A nanobody against a PAS domain-containing protein from Sphingobacteriaceae

The site on this target poses a mixed chemical problem. Its strands present backbone groups that need hydrogen-bond partners, while aromatic and aliphatic side chains lie interspersed with arginines. A binder must cover the nonpolar surface and accommodate the positive charge beside it.

Target sequence: MNKLSLSEPPTRPRGGIRWKPIGDSGSLDVDPRLMILDIDYTAAKLLNCDQRSVRGYNVWDVLCASLPAYHHQVVNAAITNRERRVIRTRLSGTNVPVFLTVVPKSNGCMNIMVSRIS

Starting nanobody: DVQLVESGGGLVQPGGSLRLSCAASGRTISNYIMGWFRQAPGKEREFVVAIDSVGPIFDAVSLEGRFTISRDNAKNTVYLQINSLRPEDTAVYYCASDRDPDVYTEERLRNLKYWGQGTLVTVSS

Backbone model:
Amino acid sequence: MNKLSLSEPPTRPRGGIRWKPIGDSGSLDVDPRLMILDIDYTAAKLLNCDQRSVRGYNVWDVLCASLPAYHHQVVNAAITNRERRVIRTRLSGTNVPVFLTVVPKSNGCMNIMVSRIS
Amino acid sequence: DVQLVESGGGLVQPGGSLRLSCAASGRTISNYIMGWFRQAPGKEREFVVAIDSVGPIFDAVSLEGRFTISRDNAKNTVYLQINSLRPEDTAVYYCASDRDPDVYTEERLRNLKYWGQGTLVTVSS
């Protein structure tokens, strides 16, 4: 695994803060139009979606199905406004507690991590 | 309210290591983010590292992973392990704390509510 896990991109001045998840973590990559470029096995399993078939879908359409309504606004805003956020939430179908991490990149893409708590 | 007391500061040589402790009292830290900051003479206080109550760690990219935080909830204490010490690491190191938020931002991490008195680390040139 490659480029993004080795160092933070220069999207922020020196002194940026790196986020280190715990437990089972999965991630997905999103293009500038908010379409899913790729999703790893762990993220697909946590989000209860088909790893192969979600490529090209709008990332919010996939995430809103898995997130409780009280966090829809903050997560959707982070994605659409390209805001770096770490959000403590629960996956609605399974009630599994997770951290959802939104990381905008300097190239216009975005990485989103889903990290199981416990 | 939570009270924080740092200890373990002192004089060390470059390349050495040092472990700082932060004892919390007044309440348990089990639902609190705990963090370390530092302030060198004439400079602004800067974020070093923090740990959420359930384990996620946030660290300053510029410090190149040389700073490791851990927590021991049974002892109501957090630790900072500083490795490969450099003269520029000379600073007063502060323990800080706040209730875990639902949403973390860099601004939130840089503005914690409770602060200790600090412990001085001097790295000889």

Numbering is sequential along each chain, not by an antibody scheme. Initially, the nanobody's CDR2 loop pairs backbones with target Arg18 and Lys20, and its CDR3 loop with target Val86 and Arg88. Each candidate mutates the parent, the best nanobody so far. All structures and outcomes here are computed, with no laboratory measurement behind them.

1. The mutation p.Pro56Gly removes a CDR2 ring that rests on target Ile22 and Phe99. It is likely a setback. Glycine only grazes those residues and target Trp19. Although contacts form elsewhere, they apparently cannot replace proline's nonpolar surface and backbone restraint.

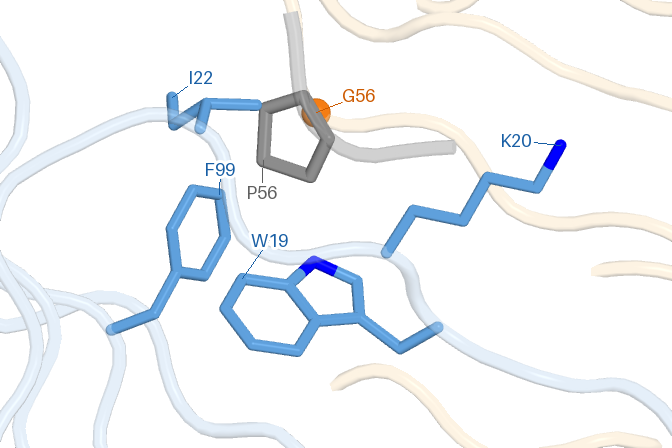
The p.Pro56Gly site with target Trp19, Lys20, Ile22 and Phe99; the old side chain is gray, the new orange and the target's residues blue. Here and below, any dashes link polar atoms that lie close in one sampled model; a bond that most other predictions lack is treated as absent in the text.

2. This candidate combines p.Asp98Asn and p.Thr105Ser in CDR3, where Asp98 has no lasting target contact and Thr105 lies against target Arg85. The pair is predicted to outperform the parent and is carried forward. Asn98 stays uninvolved, Ser105 still meets Arg85, and binder Glu106 loses a hydrogen bond to the target's Ile17 backbone. The contacts do not explain the gain, and neither mutation can be credited alone.

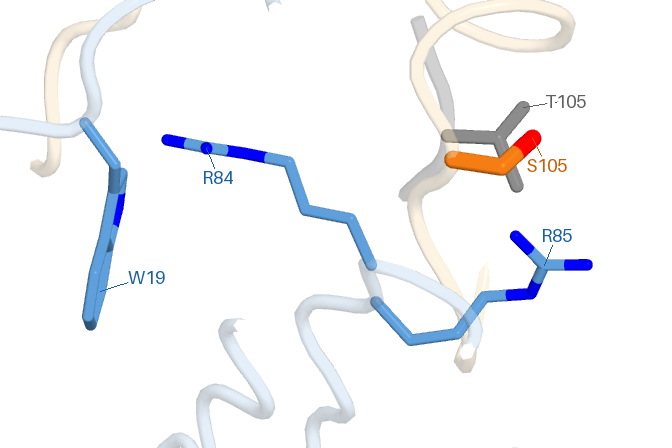
The p.Thr105Ser site with target Trp19, Arg84 and Arg85.

3. In CDR3, p.Tyr104Phe removes the hydroxyl from a residue that packs against target Val86 and pairs with its backbone. If tested, it should come out far behind the parent. No reliable binding arrangement emerges. The hydroxyl seems important, although the parent's contacts do not show why.

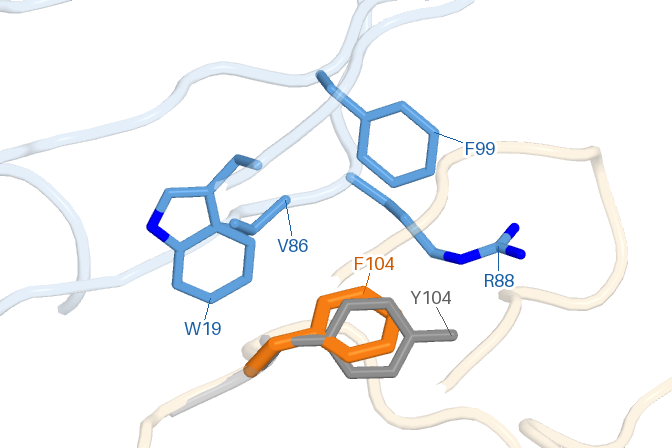
The p.Tyr104Phe site with target Trp19, Val86, Arg88 and Phe99.

4. The mutation p.Ser105Asp places a carboxylate where serine touches target Arg85. This is likely a step backward. Aspartate keeps the contact and adds a salt bridge to Arg85, but the ion pair may not repay the cost of stripping water from both charges.

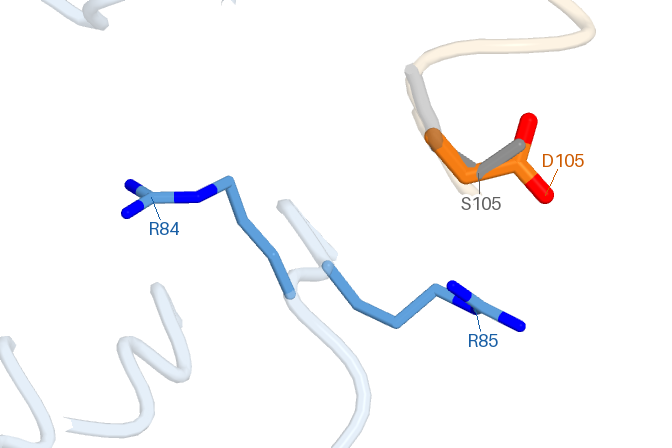
The p.Ser105Asp site with target Arg84 and Arg85.

5. With p.Leu109Gly, CDR3 gives up a side chain that leans on target Ile17. The candidate is predicted to underperform the parent by a wide margin, and the model cannot place it with confidence. Leucine probably helps bury Ile17 and may also steady the loop.

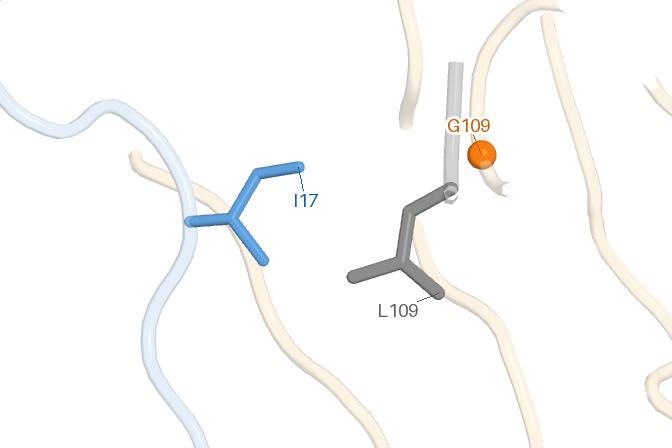
The p.Leu109Gly variant laid onto the parent's pose, with target Ile17.

6. The mutation p.Pro56Lys replaces the proline, which in this parent contacts target Trp19 and Phe99. In a test, it should finish far behind. Lysine hydrogen-bonds to the target's Lys20 backbone and packs against Val86 and Phe99. Other contacts rearrange, and target Arg88 loses its salt bridge with binder Asp52 and its packing with binder Asp100. As with glycine, losing the compact, rigid ring seems costly.

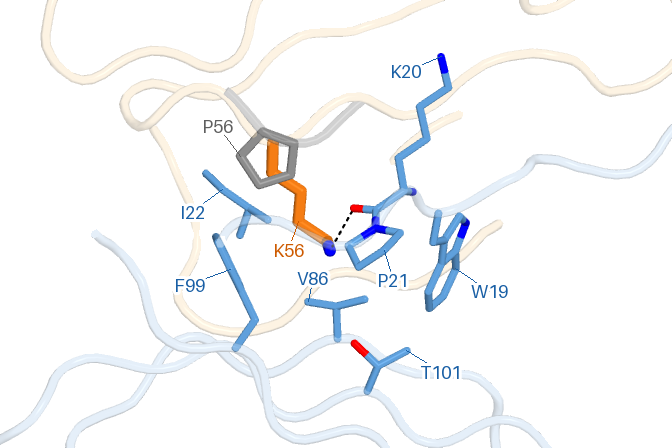
The p.Pro56Lys site with target Trp19, Lys20, Pro21, Ile22, Val86, Phe99 and Thr101.

7. In CDR2, p.Phe58Tyr adds a hydroxyl to a ring lying against target Ile17 and Trp19. It is likely a major setback. Tyrosine packs on Trp19 and hydrogen-bonds to it but loses Ile17, while binder Asp100 stops packing against target Arg88. Satisfying the hydroxyl may pull the ring from its nonpolar seat.

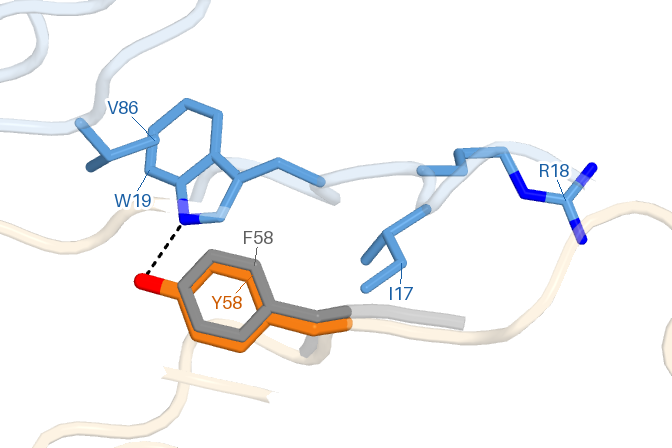
The p.Phe58Tyr site with target Ile17, Arg18, Trp19 and Val86.

8. This candidate pairs p.Asp52Thr in CDR2 with p.Arg110Tyr in CDR3. Asp52 forms a salt bridge with target Arg88, and Arg110 touches target Ile17. Together the mutations are expected to underperform the parent. Thr52 contacts target Trp19, Tyr110 meets target Arg12, Pro13 and Ile17, and the framework reaches target Glu8 and Pro10. Losing the salt bridge and binder Asp100's packing on Arg88 may outweigh these additions, but the two mutations' effects cannot be separated.

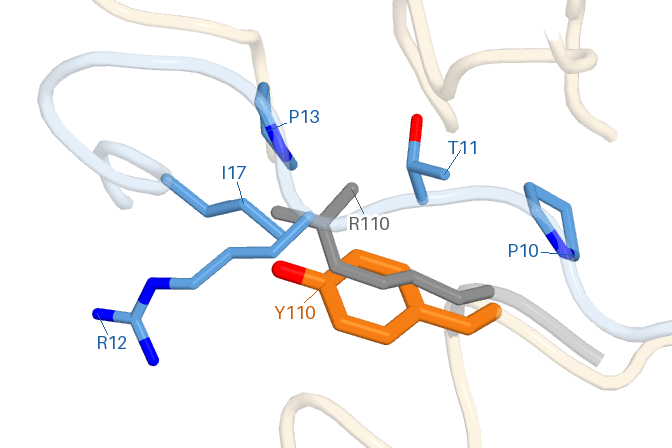
The p.Arg110Tyr site with target Pro10, Thr11, Arg12, Pro13 and Ile17, the parent laid onto the new pose.

9. The mutation p.Ser105Glu offers a longer acid in place of the serine beside target Arg85. If tested, it should trail the parent by a long way. Glutamate packs against Arg85 and forms a salt bridge, while binder Asp102 loses touch with target His71. Both acids make the ion pair and both fare worse, suggesting a preference for a small, neutral residue.

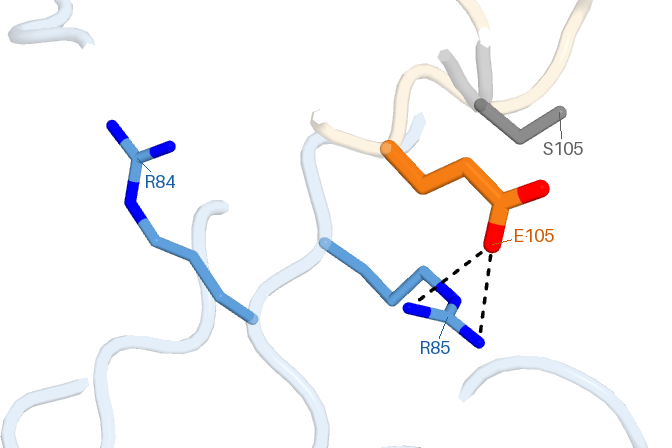
The p.Ser105Glu site with target Arg84 and Arg85.

10. In CDR3, p.Val103Ile enlarges a side chain that sits on target Val74 and Ile87. It is likely a setback. Isoleucine has the same partners, and binder Glu106 regains its hydrogen bond to the target's Ile17 backbone. The extra carbon reaches nothing new, but the contacts leave the decline unexplained.

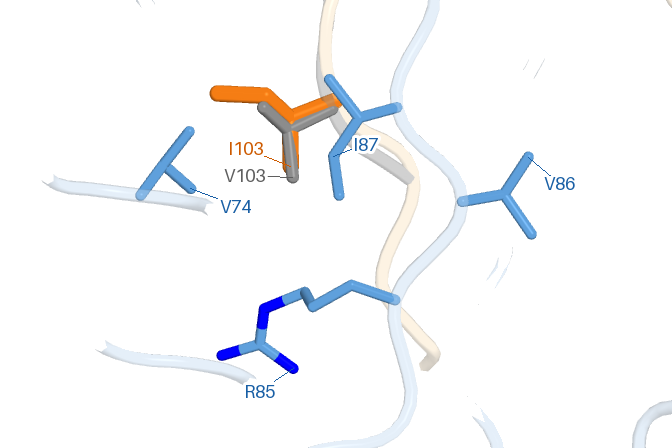
The p.Val103Ile site with target Val74, Arg85, Val86 and Ile87.

11. The mutation p.Val103Trp puts an indole in place of the same valine, against target Val74 and Ile87. It is predicted to outperform the parent and becomes the new one. Tryptophan keeps both partners and reaches target Arg85, though binder Asp102 leaves target His71. Given the isoleucine result, the benefit probably comes from a broad, flat ring able to span the aliphatic patch and the arginine.

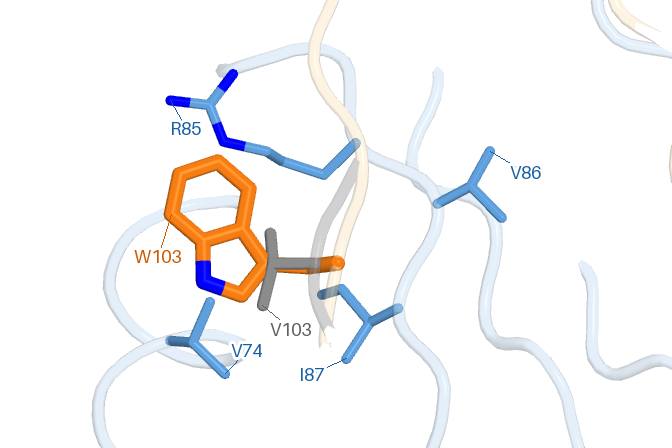
The p.Val103Trp site with target Val74, Arg85, Val86 and Ile87.

12. In CDR2, p.Val54Ser makes polar a residue that packs against target Phe99 and Ile117. If tested, it should come out ahead of the parent, so it is retained. Serine merely brushes those two residues and target Ile22 and Arg88. No new bond explains the gain; a smaller side chain may let the loop settle more comfortably.

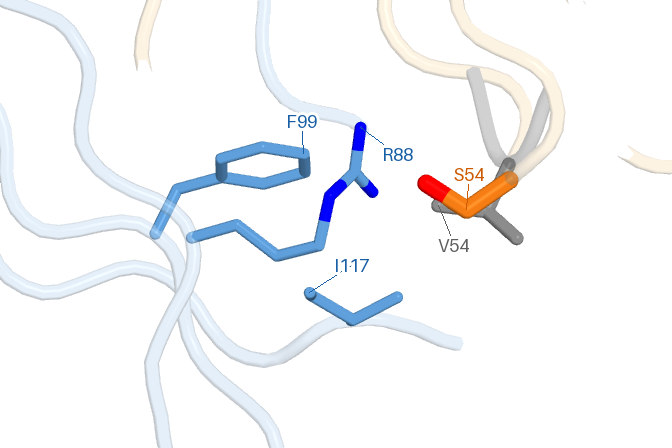
The p.Val54Ser site with target Arg88, Phe99 and Ile117.

13. The mutation p.Gly55Arg adds a long cation where CDR2 only skims target Ile22. This is likely a step backward. Arginine makes no firmer contact. Binder Ser54 gains a hydrogen bond to target Arg88 and packs against target Phe99, but binder Pro101 loses its backbone bond to Arg88. The loop may need glycine's flexibility, or the basic site may disfavor added positive charge.

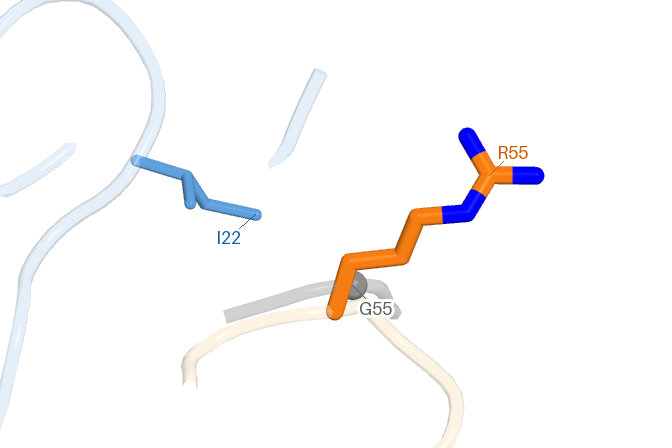
The p.Gly55Arg site with target Ile22.

14. This candidate combines p.Asp59Pro and p.Tyr104Pro. Asp59 pairs backbones with target Arg18 and forms salt bridges with Arg18 and Lys20. Tyr104 packs and pairs with target Val86, and in this parent also hydrogen-bonds to target Arg88. The combination is predicted to fall far short of the parent, and no dependable complex emerges. Proline lacks an amide hydrogen, so both strand pairings may suffer along with the side-chain contacts, though each mutation's share is unknown.

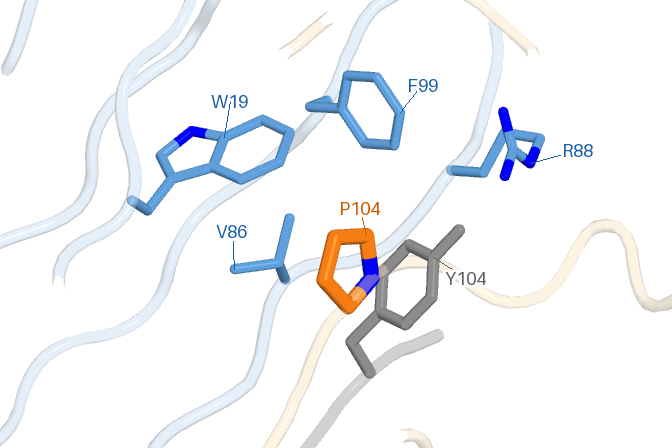
The p.Tyr104Pro site with target Trp19, Val86, Arg88 and Phe99, the variant laid onto the parent's pose.

15. The mutations p.Ser105Thr and p.Glu106Asp alter CDR3 neighbors that touch target Arg85 and Ile17, respectively. If tested, the pair should finish behind the parent. Both contacts persist, and Asp106 adds a salt bridge to target Arg84. The result fits a preference for serine at 105, but neither mutation is isolated and the contacts reveal no cause.

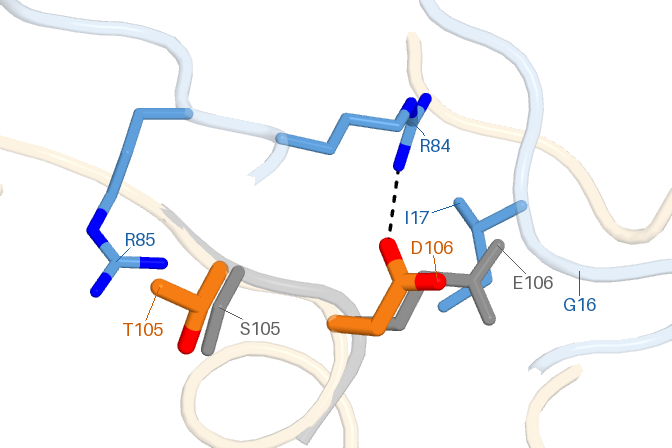
The p.Glu106Asp and p.Ser105Thr sites with target Gly16, Ile17, Arg84 and Arg85.

16. The mutations p.Pro56Val and p.Phe58Ser replace two CDR2 rings. Pro56 now covers target Trp19, Ile22 and Phe99, and Phe58 covers target Ile17, Trp19 and Val86. The pair is likely a major setback. Valine loses Trp19, while serine keeps only Trp19. Binder Tyr104 and Leu109 gain contact with that tryptophan, but CDR3 loses contacts with target Ile17, Arg85 and Arg88. Together the mutations probably hollow out the interface's nonpolar center.

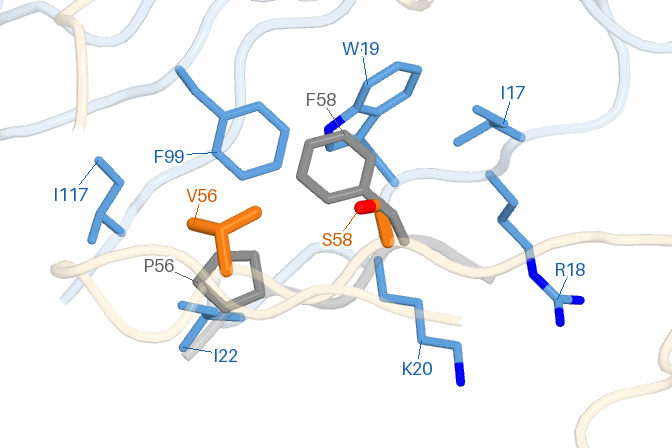
The p.Pro56Val and p.Phe58Ser sites with target Ile17, Arg18, Trp19, Lys20, Ile22, Phe99 and Ile117.

The best design overall is candidate 12, carrying p.Val54Ser, p.Asp98Asn, p.Val103Trp and p.Thr105Ser. It is predicted to be far better than the start, with a confidently modelled interface.

Final nanobody: DVQLVESGGGLVQPGGSLRLSCAASGRTISNYIMGWFRQAPGKEREFVVAIDSSGPIFDAVSLEGRFTISRDNAKNTVYLQINSLRPEDTAVYYCASNRDPDWYSEERLRNLKYWGQGTLVTVSS

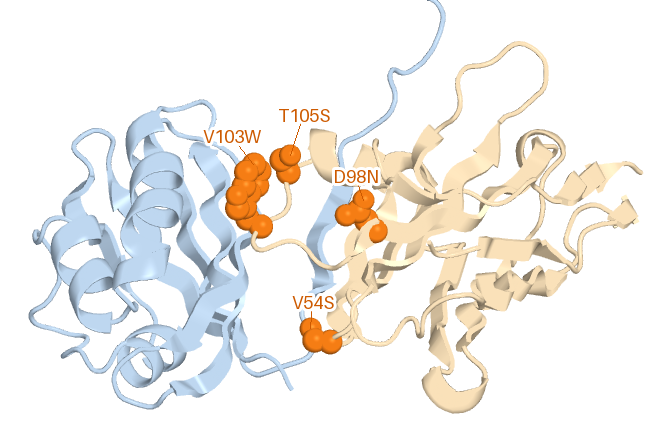
The final complex, with the target pale blue, the nanobody pale orange and side chains that differ from the start as orange spheres.

The predictions favor a binder that pairs backbones along two target stretches: binder Ile57, Asp59 and Val61 with Lys20, Arg18 and Gly16, and binder Asp102 and Tyr104 with Arg88 and Val86. The nonpolar surface around target Ile17, Trp19 and Phe99 is best served by a rigid proline at binder position 56, phenylalanine at 58 and leucine at 109. Position 103 favors a broad aromatic ring across target Val74, Arg85 and Ile87, and 104 favors tyrosine with its hydroxyl. Small residues suit 54, 55 and 105. The best design keeps aspartates at 52 and 100 for target Arg88, and at 59 for target Arg18 and Lys20.

The predictions argue against acids at binder position 105, a hydroxyl on the ring at 58, long cations at 55 or 56, and prolines together at the backbone-pairing positions 59 and 104. On this basic surface, they favor preserving backbone pairing and close nonpolar fit over adding salt bridges.